Designing a nanobody against a MarR family regulator

How does a small protein grip a surface that offers mostly polar chemistry? This site on a MarR family transcriptional regulator from Bacillota mixes acids, amides and exposed loop backbone with a few hydrophobic side chains. Water already suits its polar groups, so a binder must repay the cost of displacing it.

Target sequence: MNTELIKGADTISMFCRLNINMKKDLPIRSSEMGLLILINQSDKLVTPVIAADFFKVKKPMITAMVSNLIRQGYIDKIPSQEDKRSFSLHLTEKASQLVEDTFSEYMKTLELLRNKLGDLDFGKLIALLEKSNSILLEEKSNG

Starting nanobody: DVQLVESGGGLVQPGGSLRLSCAASESLSSIPEMAWYRQGPGEQRELVAVITSKGDTAYADSVKGRFTISRDNAKNMVYLLMSNLRPEDTAVYYCNRKGRTPWGQGTQVTVSS

Predicted complex (target, then binder):
């Protein structure tokens, strides 16, 4: 058993819990927040099919998320011109504000880390995470 | 922050046409999505038309077939061509990206007999 790998796993788990801003009560589930962020960042019209593919989940889960977000006033649907039964998902002003507020808090956490670690060590942290993400993405492409 | 300036509104008779313009302060190629919204008297702001940086479009049912959204990346402009206008289209029209604040001043469209 590799003690270093166990410490690494525990350290990464703790970092994720602390960094996710668990102190803040979000008005929606984190998965639903992820959908709002996808819509916010996308350069494509996001449909339920695109969302299901992005999150690697089945369509009923996306349908439930979309229903909840529409009910709570976060998403509007607009029918597709190309496919009469398809629709694109769009943020309401309420959702756009929530995404902006959440992003602002995320930036505040990152700024705290940069200030306390120093620019050099913070830069190394981000570079190593980028490299790690690339390795993991390549492994998924090979599987 | 991206600054967006709307123009081209005015008074028009029912059945008439107008073209609204939206000037962006940043390159449109760096903005994934632009949209037109409208807010009628006493109403909430509603999404009217969307265009992505790849040229995909979507329209609210109330305007489909009558309105056309387009973009000109070279001129840094987004347009809304409104045809067969109805009194119900009377509103302040805004361009925006994904509903983000702050909103511009908008441009008034009044369809009146």
């Amino acid at each position: 058993m590799n003690t270093e790998l166990i410490k690494g796993a525990d350290t990464i788990s703790m970092f994720c819990r602390l960094n996710i801003n668990m102190k803040k009560d979000l008005p929606i589930r984190s998965s639903e927040m992820g959908l709002l962020i996808l819509i916010n960042q996308s350069d494509k019209l996001v449909t339920p099919v695109i969302a299901a593919d992005f999150f690697k989940v089945k369509k009923p889960m996306i349908t439930a998320m979309v229903s909840n977000l529409i009910r709570q006033g976060y998403i509007d649907k607009i029918p597709s011109q190309e496919d009469k039964r398809s629709f694109s998902l769009h943020l309401t002003e309420k959702a756009s504000q929530l995404v902006e507020d959440t992003f602002s808090e995320y930036m505040k956490t990152l700024e705290l880390l940069r200030n306390k670690l120093g620019d050099l060590d913070f830069g190394k942290l981000i570079a190593l995470l980028e490299k790690s993400n690339s390795i993991l993405l390549e492994e998924k492409s090979n599987g | 922050d991206v600054q967006l300036v709307e123009s081209g509104g005015g008074l028009v008779q029912p059945g008439g046409s107008l073209r609204l313009s939206c000037a962006a302060s940043e390159s449109l190629s760096s903005i994934p999505e632009m949209a037109w919204y409208r807010q009628g008297p006493g109403e909430q702001r509603e999404l009217v038309a969307v265009i992505t940086s790849k040229g995909d479009t979507a329209y609210a049912d109330s305007v489909k077939g009558r309105f056309t959204i387009s973009r000109d990346n070279a001129k840094n402009m987004v347009y809304l061509l409104m045809s067969n206008l109805r009194p119900e289209d009377t509103a302040v029209y805004y361009c925006n990206r994904k509903g983000r604040t702050p909103w511009g001043q908008g441009t008034q469209v009044t369809v009146s007999s």

Numbering runs sequentially along each chain, not by an antibody scheme. All structures, and all verdicts on whether binding rises, falls or holds, are computed rather than measured. Each round makes replacements in the nanobody and compares the result with the reference, the best design so far.

Problem 1. A58, in CDR2, rests against the target's strand residue I78. What does A58Y do?

Solution. The predicted effect is strongly negative, and no reliable binding arrangement emerges. The space that holds alanine's methyl group is probably too tight for a phenol ring. A58 stays.

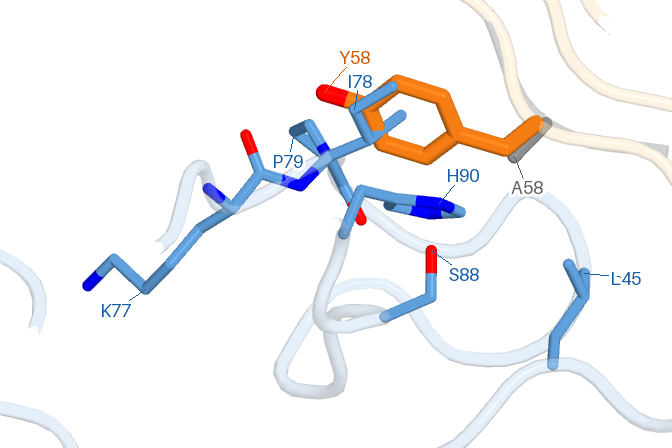
A58Y laid onto the reference pose near target L45, I78 and H90, with the old side chain gray, the new one orange and target residues blue. The close-ups each come from a single predicted structure, whose polar contacts are dashed; only those that persist from model to model count as bonds in the text.

Problem 2. G99, in CDR3, only grazes the target's helical E93 and S96. How does G99P fare?

Solution. Predicted affinity is about the same. Proline lies against target L91, T92 and E93 and makes a backbone hydrogen bond to S96, while the binder's K98 loses its own bond to that serine. Gain and loss may cancel, and glycine remains.

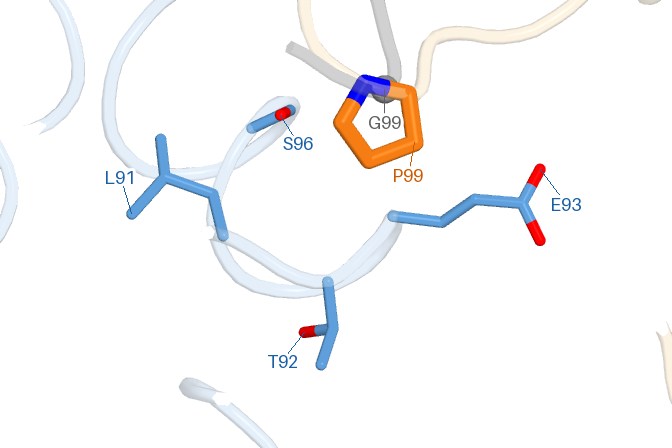
G99P beside target L91, T92, E93 and S96.

Problem 3. A58 touches target I78, Y59 in CDR2 touches target Q81, and R100 in CDR3 hydrogen-bonds to target N40. What follows from A58I+Y59G+R100H?

Solution. The modelled interaction gets much weaker, with no dependable pose. Crowding at 58 would agree with round 1, but removing a ring and shortening the arginine could also matter. None is kept.

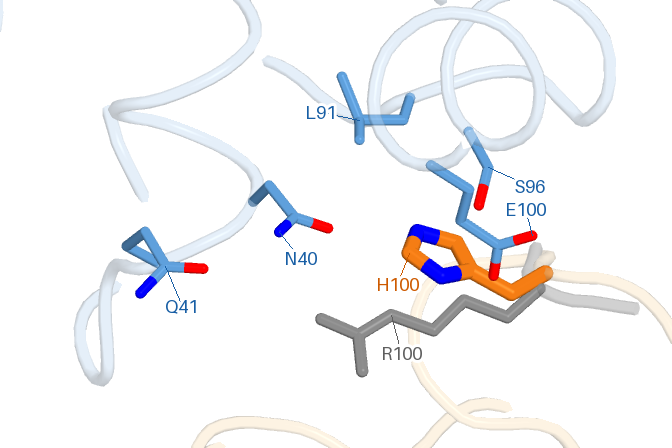
R100H laid onto the reference pose near target N40, S96 and E100.

Problem 4. Glutamine can hydrogen-bond too. Can R100Q stand in for the arginine that reaches target N40?

Solution. The replacement is computed to be unfavorable, so R100 stays. Glutamine retains a bond to N40 and touches target E100, to which the binder's T101 now hydrogen-bonds. These contacts do not explain the decline, though losing a positive charge near a glutamate might.

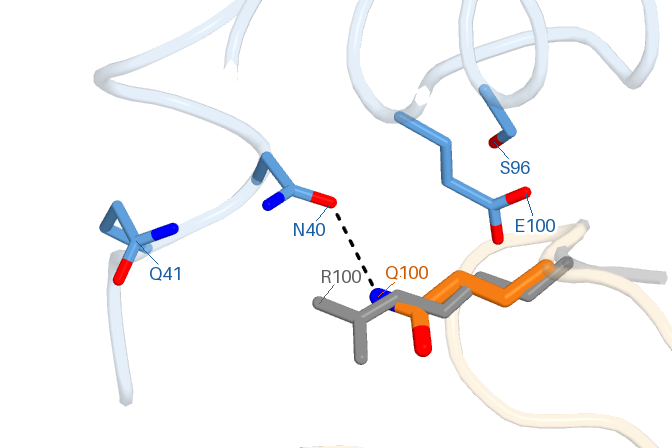
R100Q with target N40 and E100.

Problem 5. In CDR1, P32 leans on target D43 and E33 hardly reaches target H90. In CDR3, K98 touches target N40, hydrogen-bonds to the backbone of I39, N40 and S42, and uses its own backbone to bond to S96. What about P32K+E33R+K98N?

Solution. Predicted binding is essentially unchanged, and the reference stands. K32 still touches D43, R33 bonds to the target's K44 backbone, and N98 bonds to N40 and S96. The binder's T52 gains a bond to the D43 backbone, while its D61 leaves target P79. New bonds plausibly offset those the lysine gives up.

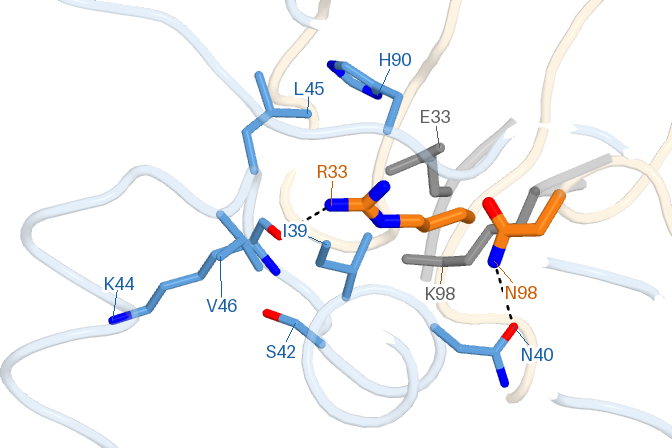
K98N and E33R near target I39, N40, S42 and K44.

Problem 6. In CDR2, V50 sits on target H90, S53 brushes target D43, and A58 meets target I78. What happens with V50M+S53Y+A58F?

Solution. Predicted affinity is far lower, and the complex cannot be placed with confidence. All three side chains grow, so the cause is uncertain, although this again fits a lack of room at 58. The set is dropped.

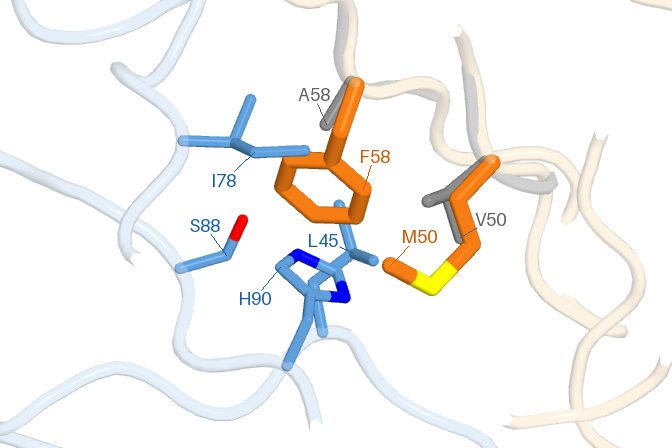
A58F and V50M laid onto the reference pose near target L45, I78 and H90.

Problem 7. T52, in CDR2, nestles against the target's loop residues D43, K44 and L45. What is the effect of T52E?

Solution. It is computed to be highly unfavorable, leaving no credible pose. A carboxylate here would probably lose water while facing D43 and backbone oxygens, a cost the nearby K44 may not repay. T52 stays.

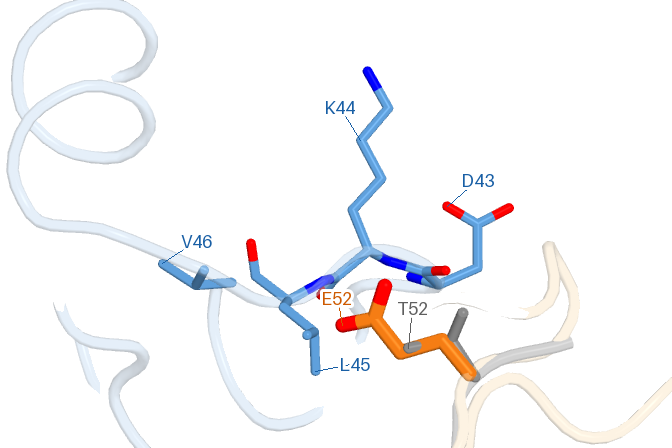
T52E laid onto the reference pose beside target D43, K44 and L45.

Problem 8. Y59 lies against target Q81. Does removing its hydroxyl, through Y59F, matter?

Solution. The modelled interaction holds about level. Phenylalanine touches Q81 as well, suggesting that the hydroxyl contributes little. The reference keeps tyrosine.

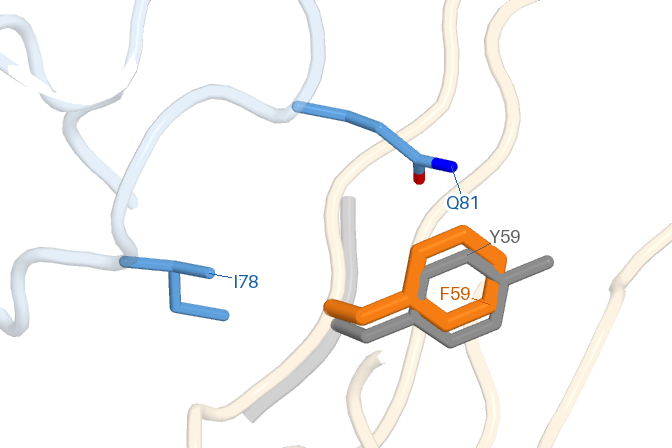
Y59F near target I78 and Q81.

Problem 9. T101, in CDR3, has only glancing contact with the target's helical E93 and Q97. What does T101R bring?

Solution. Predicted affinity is higher, and T101R enters the reference. Arginine lies along Q97 and hydrogen-bonds to it. Its length probably bridges a gap that threonine cannot, and its charge suits a helix bearing glutamates.

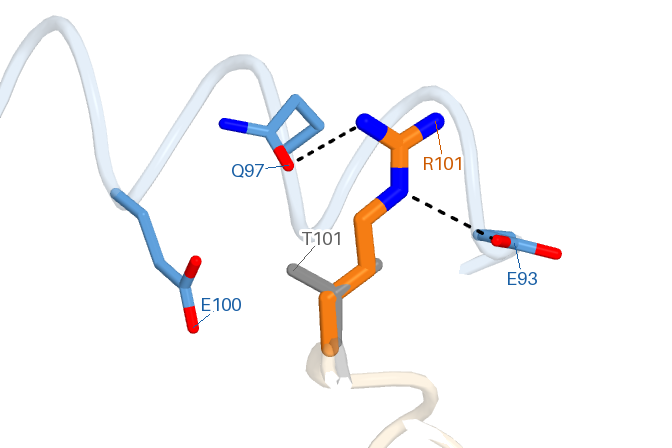
T101R facing target E93, Q97 and E100.

Problem 10. E33 scarcely meets target H90, K54 in CDR2 forms a salt bridge with target D43, and K98 bonds to the target's I39, N40 and S42 backbone and to S96. How does E33Q+K54R+K98N compare?

Solution. The modelled interaction gets stronger, and all three replacements are carried forward. Q33 bonds to the backbone of target I39, S42 and K44, N98 bonds to N40 and S96, and R54 rests on D43 and K44. Elsewhere in the binder, T52 bonds to the D43 backbone, P32 reaches target Q41 and A58 reaches target L45, while R100 releases N40.

Unlike glutamate, an amide can donate hydrogen bonds to backbone carbonyls, so glutamine may take over part of the lysine's role. Still, no single replacement can be credited, and K98N also belongs to the neutral set of round 5.

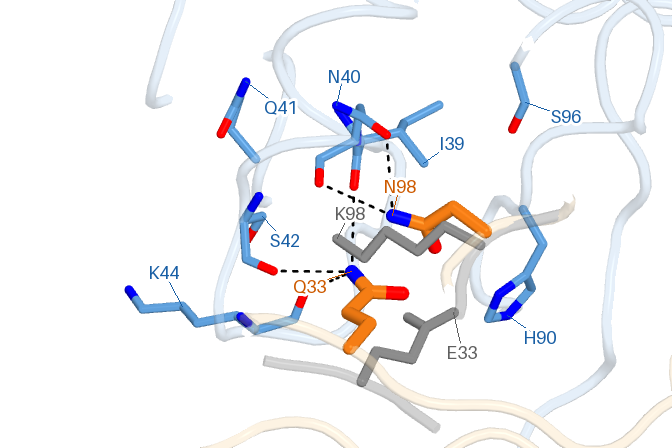
K98N and E33Q among target I39, N40, S42, K44 and S96.

Problem 11. V50 contacts the ring of target H90. What comes of V50N?

Solution. The predicted effect is negative, so valine remains. Asparagine still touches H90, but the binder's Q33 loses its bond to the target's K44 backbone. An amide probably pays to shed water here without finding a good partner.

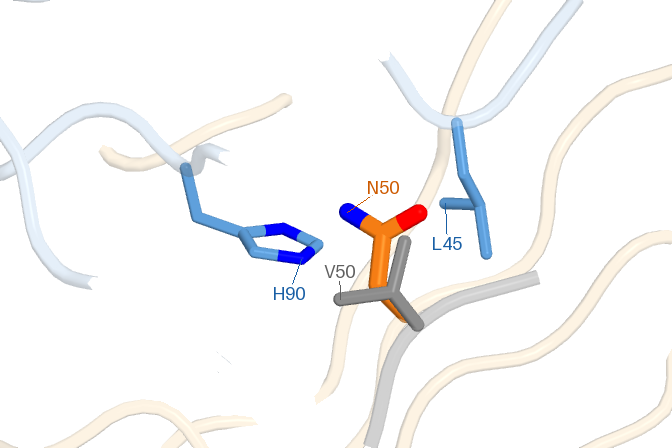
V50N beside target L45 and H90.

Problem 12. T52 now bonds to the target's D43 backbone as well as touching D43, K44 and L45. What does T52N do?

Solution. Predicted binding is much weaker, with no trustworthy pose, and T52 is retained. Asparagine is neutral, so charge cannot be the whole story at this position. Threonine's particular pairing of hydroxyl and methyl may fit the loop better than an amide does.

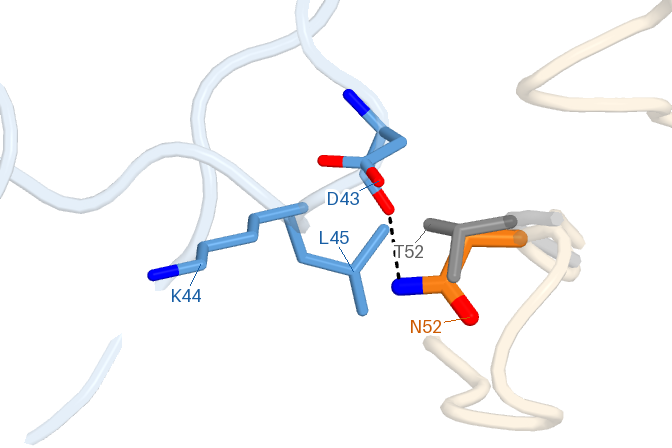
T52N laid onto the reference pose beside target D43, K44 and L45.

Problem 13. T52 holds the target's D43 to L45 loop, R54 touches target D43 and K44, and R101 now forms a salt bridge with target E93. What results from T52Y+R54K+R101T?

Solution. Computed affinity hardly moves, and the reference is unchanged. Y52 covers the loop and hydrogen-bonds to target H90, K54 pairs with D43, and T101 gives up the salt bridge. Nearby contacts shift, with the binder's D56 bonding to the target's L45 backbone and its V50 leaving H90. Since round 9 favors arginine at 101, the other replacements may compensate for its removal. Evidently position 52 can accept bulk, at least in this combination.

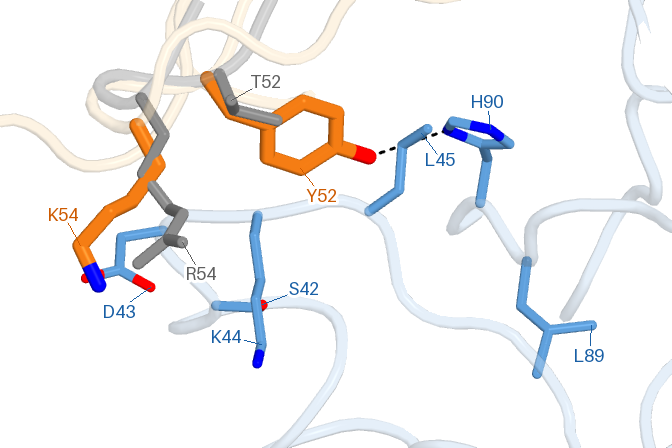
T52Y and R54K near target D43, K44, L45 and H90.

Problem 14. P32 touches target Q41 and D43, Y59 now only skims target I78 and Q81, and N98 bonds to target N40 and S96. What is the verdict on P32Y+Y59H+N98L?

Solution. The set is computed to be strongly unfavorable and is discarded. Y32 adds contact with target S42 and H59 stays peripheral. L98 keeps the backbone bond to S96, but its side chain cannot hydrogen-bond to N40. The binder's Q33 also loses target K44, and its L47 loses target I78. Disruption of the polar network is a plausible cause, though nothing isolates it.

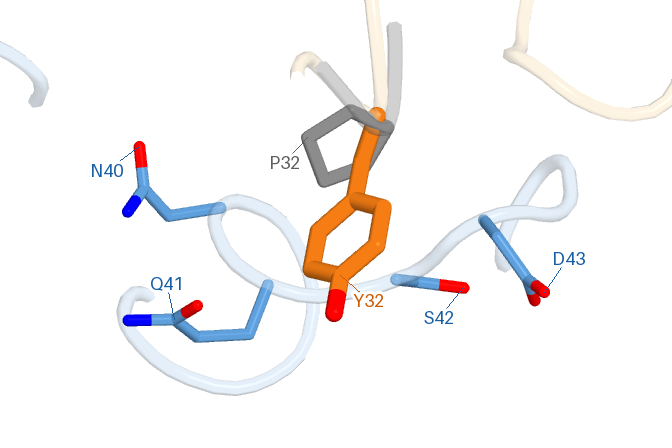
P32Y beside target Q41, S42 and D43.

Problem 15. P32 rests on target Q41 and D43, T57 in CDR2 grazes target L45, and R101 pairs with target E93. How does P32L+T57S+R101K perform?

Solution. Predicted affinity is lower, and none is adopted. L32 adds contact with target S42, S57 remains marginal, and K101 touches E93 without a salt bridge. The binder's A58 loses L45, and its N98 loses the bond to the N40 backbone. Lysine may be a poor substitute for arginine's broad guanidinium group, or removing proline may loosen CDR1.

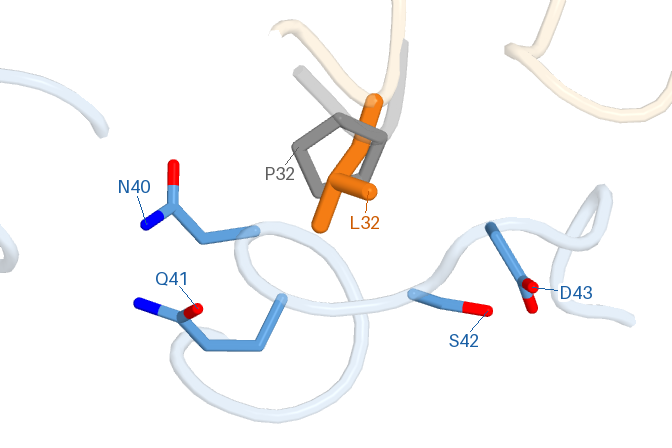
P32L beside target Q41, S42 and D43.

Problem 16. P32, T52 and, faintly, S53 all touch target D43, with T52 bonding to its backbone. What does P32L+T52D+S53N do?

Solution. The modelled interaction gets far weaker and yields no convincing pose, so the reference stands. Aspartate beside D43 is a natural suspect, given T52E, but the other replacements may share responsibility.

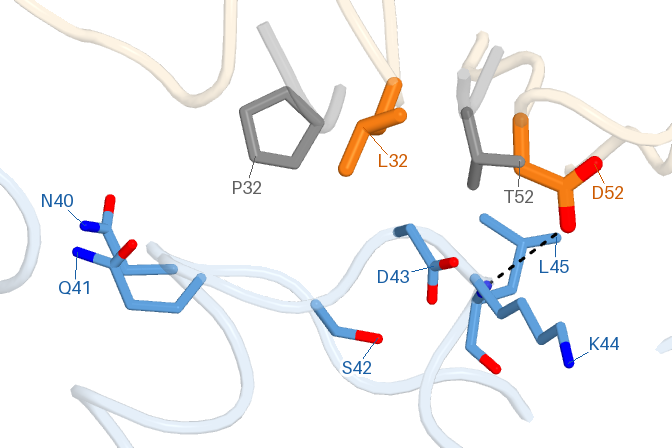
T52D and P32L laid onto the reference pose near target Q41, D43, K44 and L45.

Problem 17. G99 makes only faint contact with target E93 and S96. What does G99A change?

Solution. The predicted effect is positive, and G99A is kept. Alanine settles against target T92 and E93, although the binder's Q33 loses its bond to the I39 backbone. The methyl group probably fills a small gap without proline's backbone constraints, though proline was tried in an earlier reference.

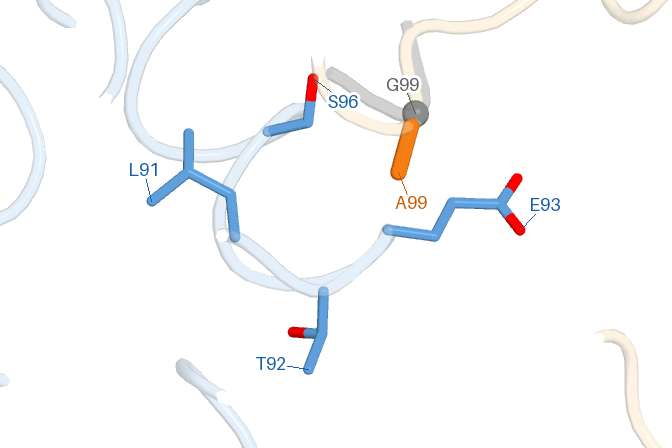
G99A beside target L91, T92, E93 and S96.

The best design overall carries E33Q+K54R+K98N+G99A+T101R. Its predicted affinity is far higher than that of the starting nanobody, with moderate confidence in the modelled interface.

Final nanobody: DVQLVESGGGLVQPGGSLRLSCAASESLSSIPQMAWYRQGPGEQRELVAVITSRGDTAYADSVKGRFTISRDNAKNMVYLLMSNLRPEDTAVYYCNRNARRPWGQGTQVTVSS

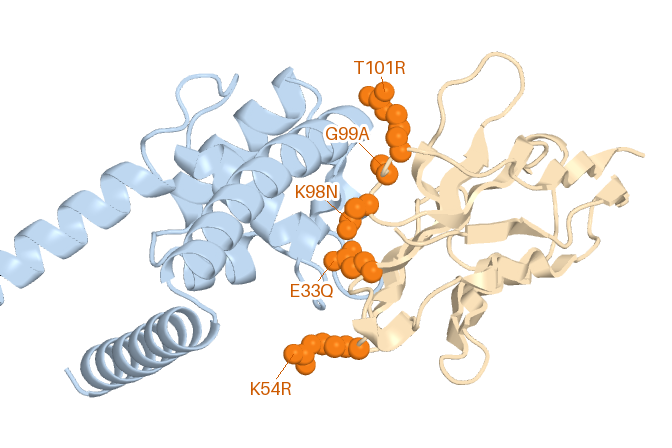
The whole final complex, with the target pale blue, the binder pale orange and side chains that differ from the start as orange spheres.

What does this target want? Around its N40 to L45 stretch, the predictions favor hydrogen-bonding side chains. The binder's Q33 engages the S42 and K44 backbone, N98 holds N40, T52 fits against D43 to L45, and R54 pairs with D43, although lysine can also form that bridge. Along the target's acidic helix, they favor arginines at 100 and 101, which finally pair with E100 and E93 respectively, and a small alanine at 99, while framework W103 also bonds to E93. On the strands, nonpolar L47 and V50 cover the target's I78 and H90, and position 58 appears to need a small residue.

The predictions argue against bulk at 58, an acid or asparagine at 52, asparagine at 50 and glutamine at 100. More tentatively, because these come only in combinations, they discourage leucine at 98 and lysine at 101.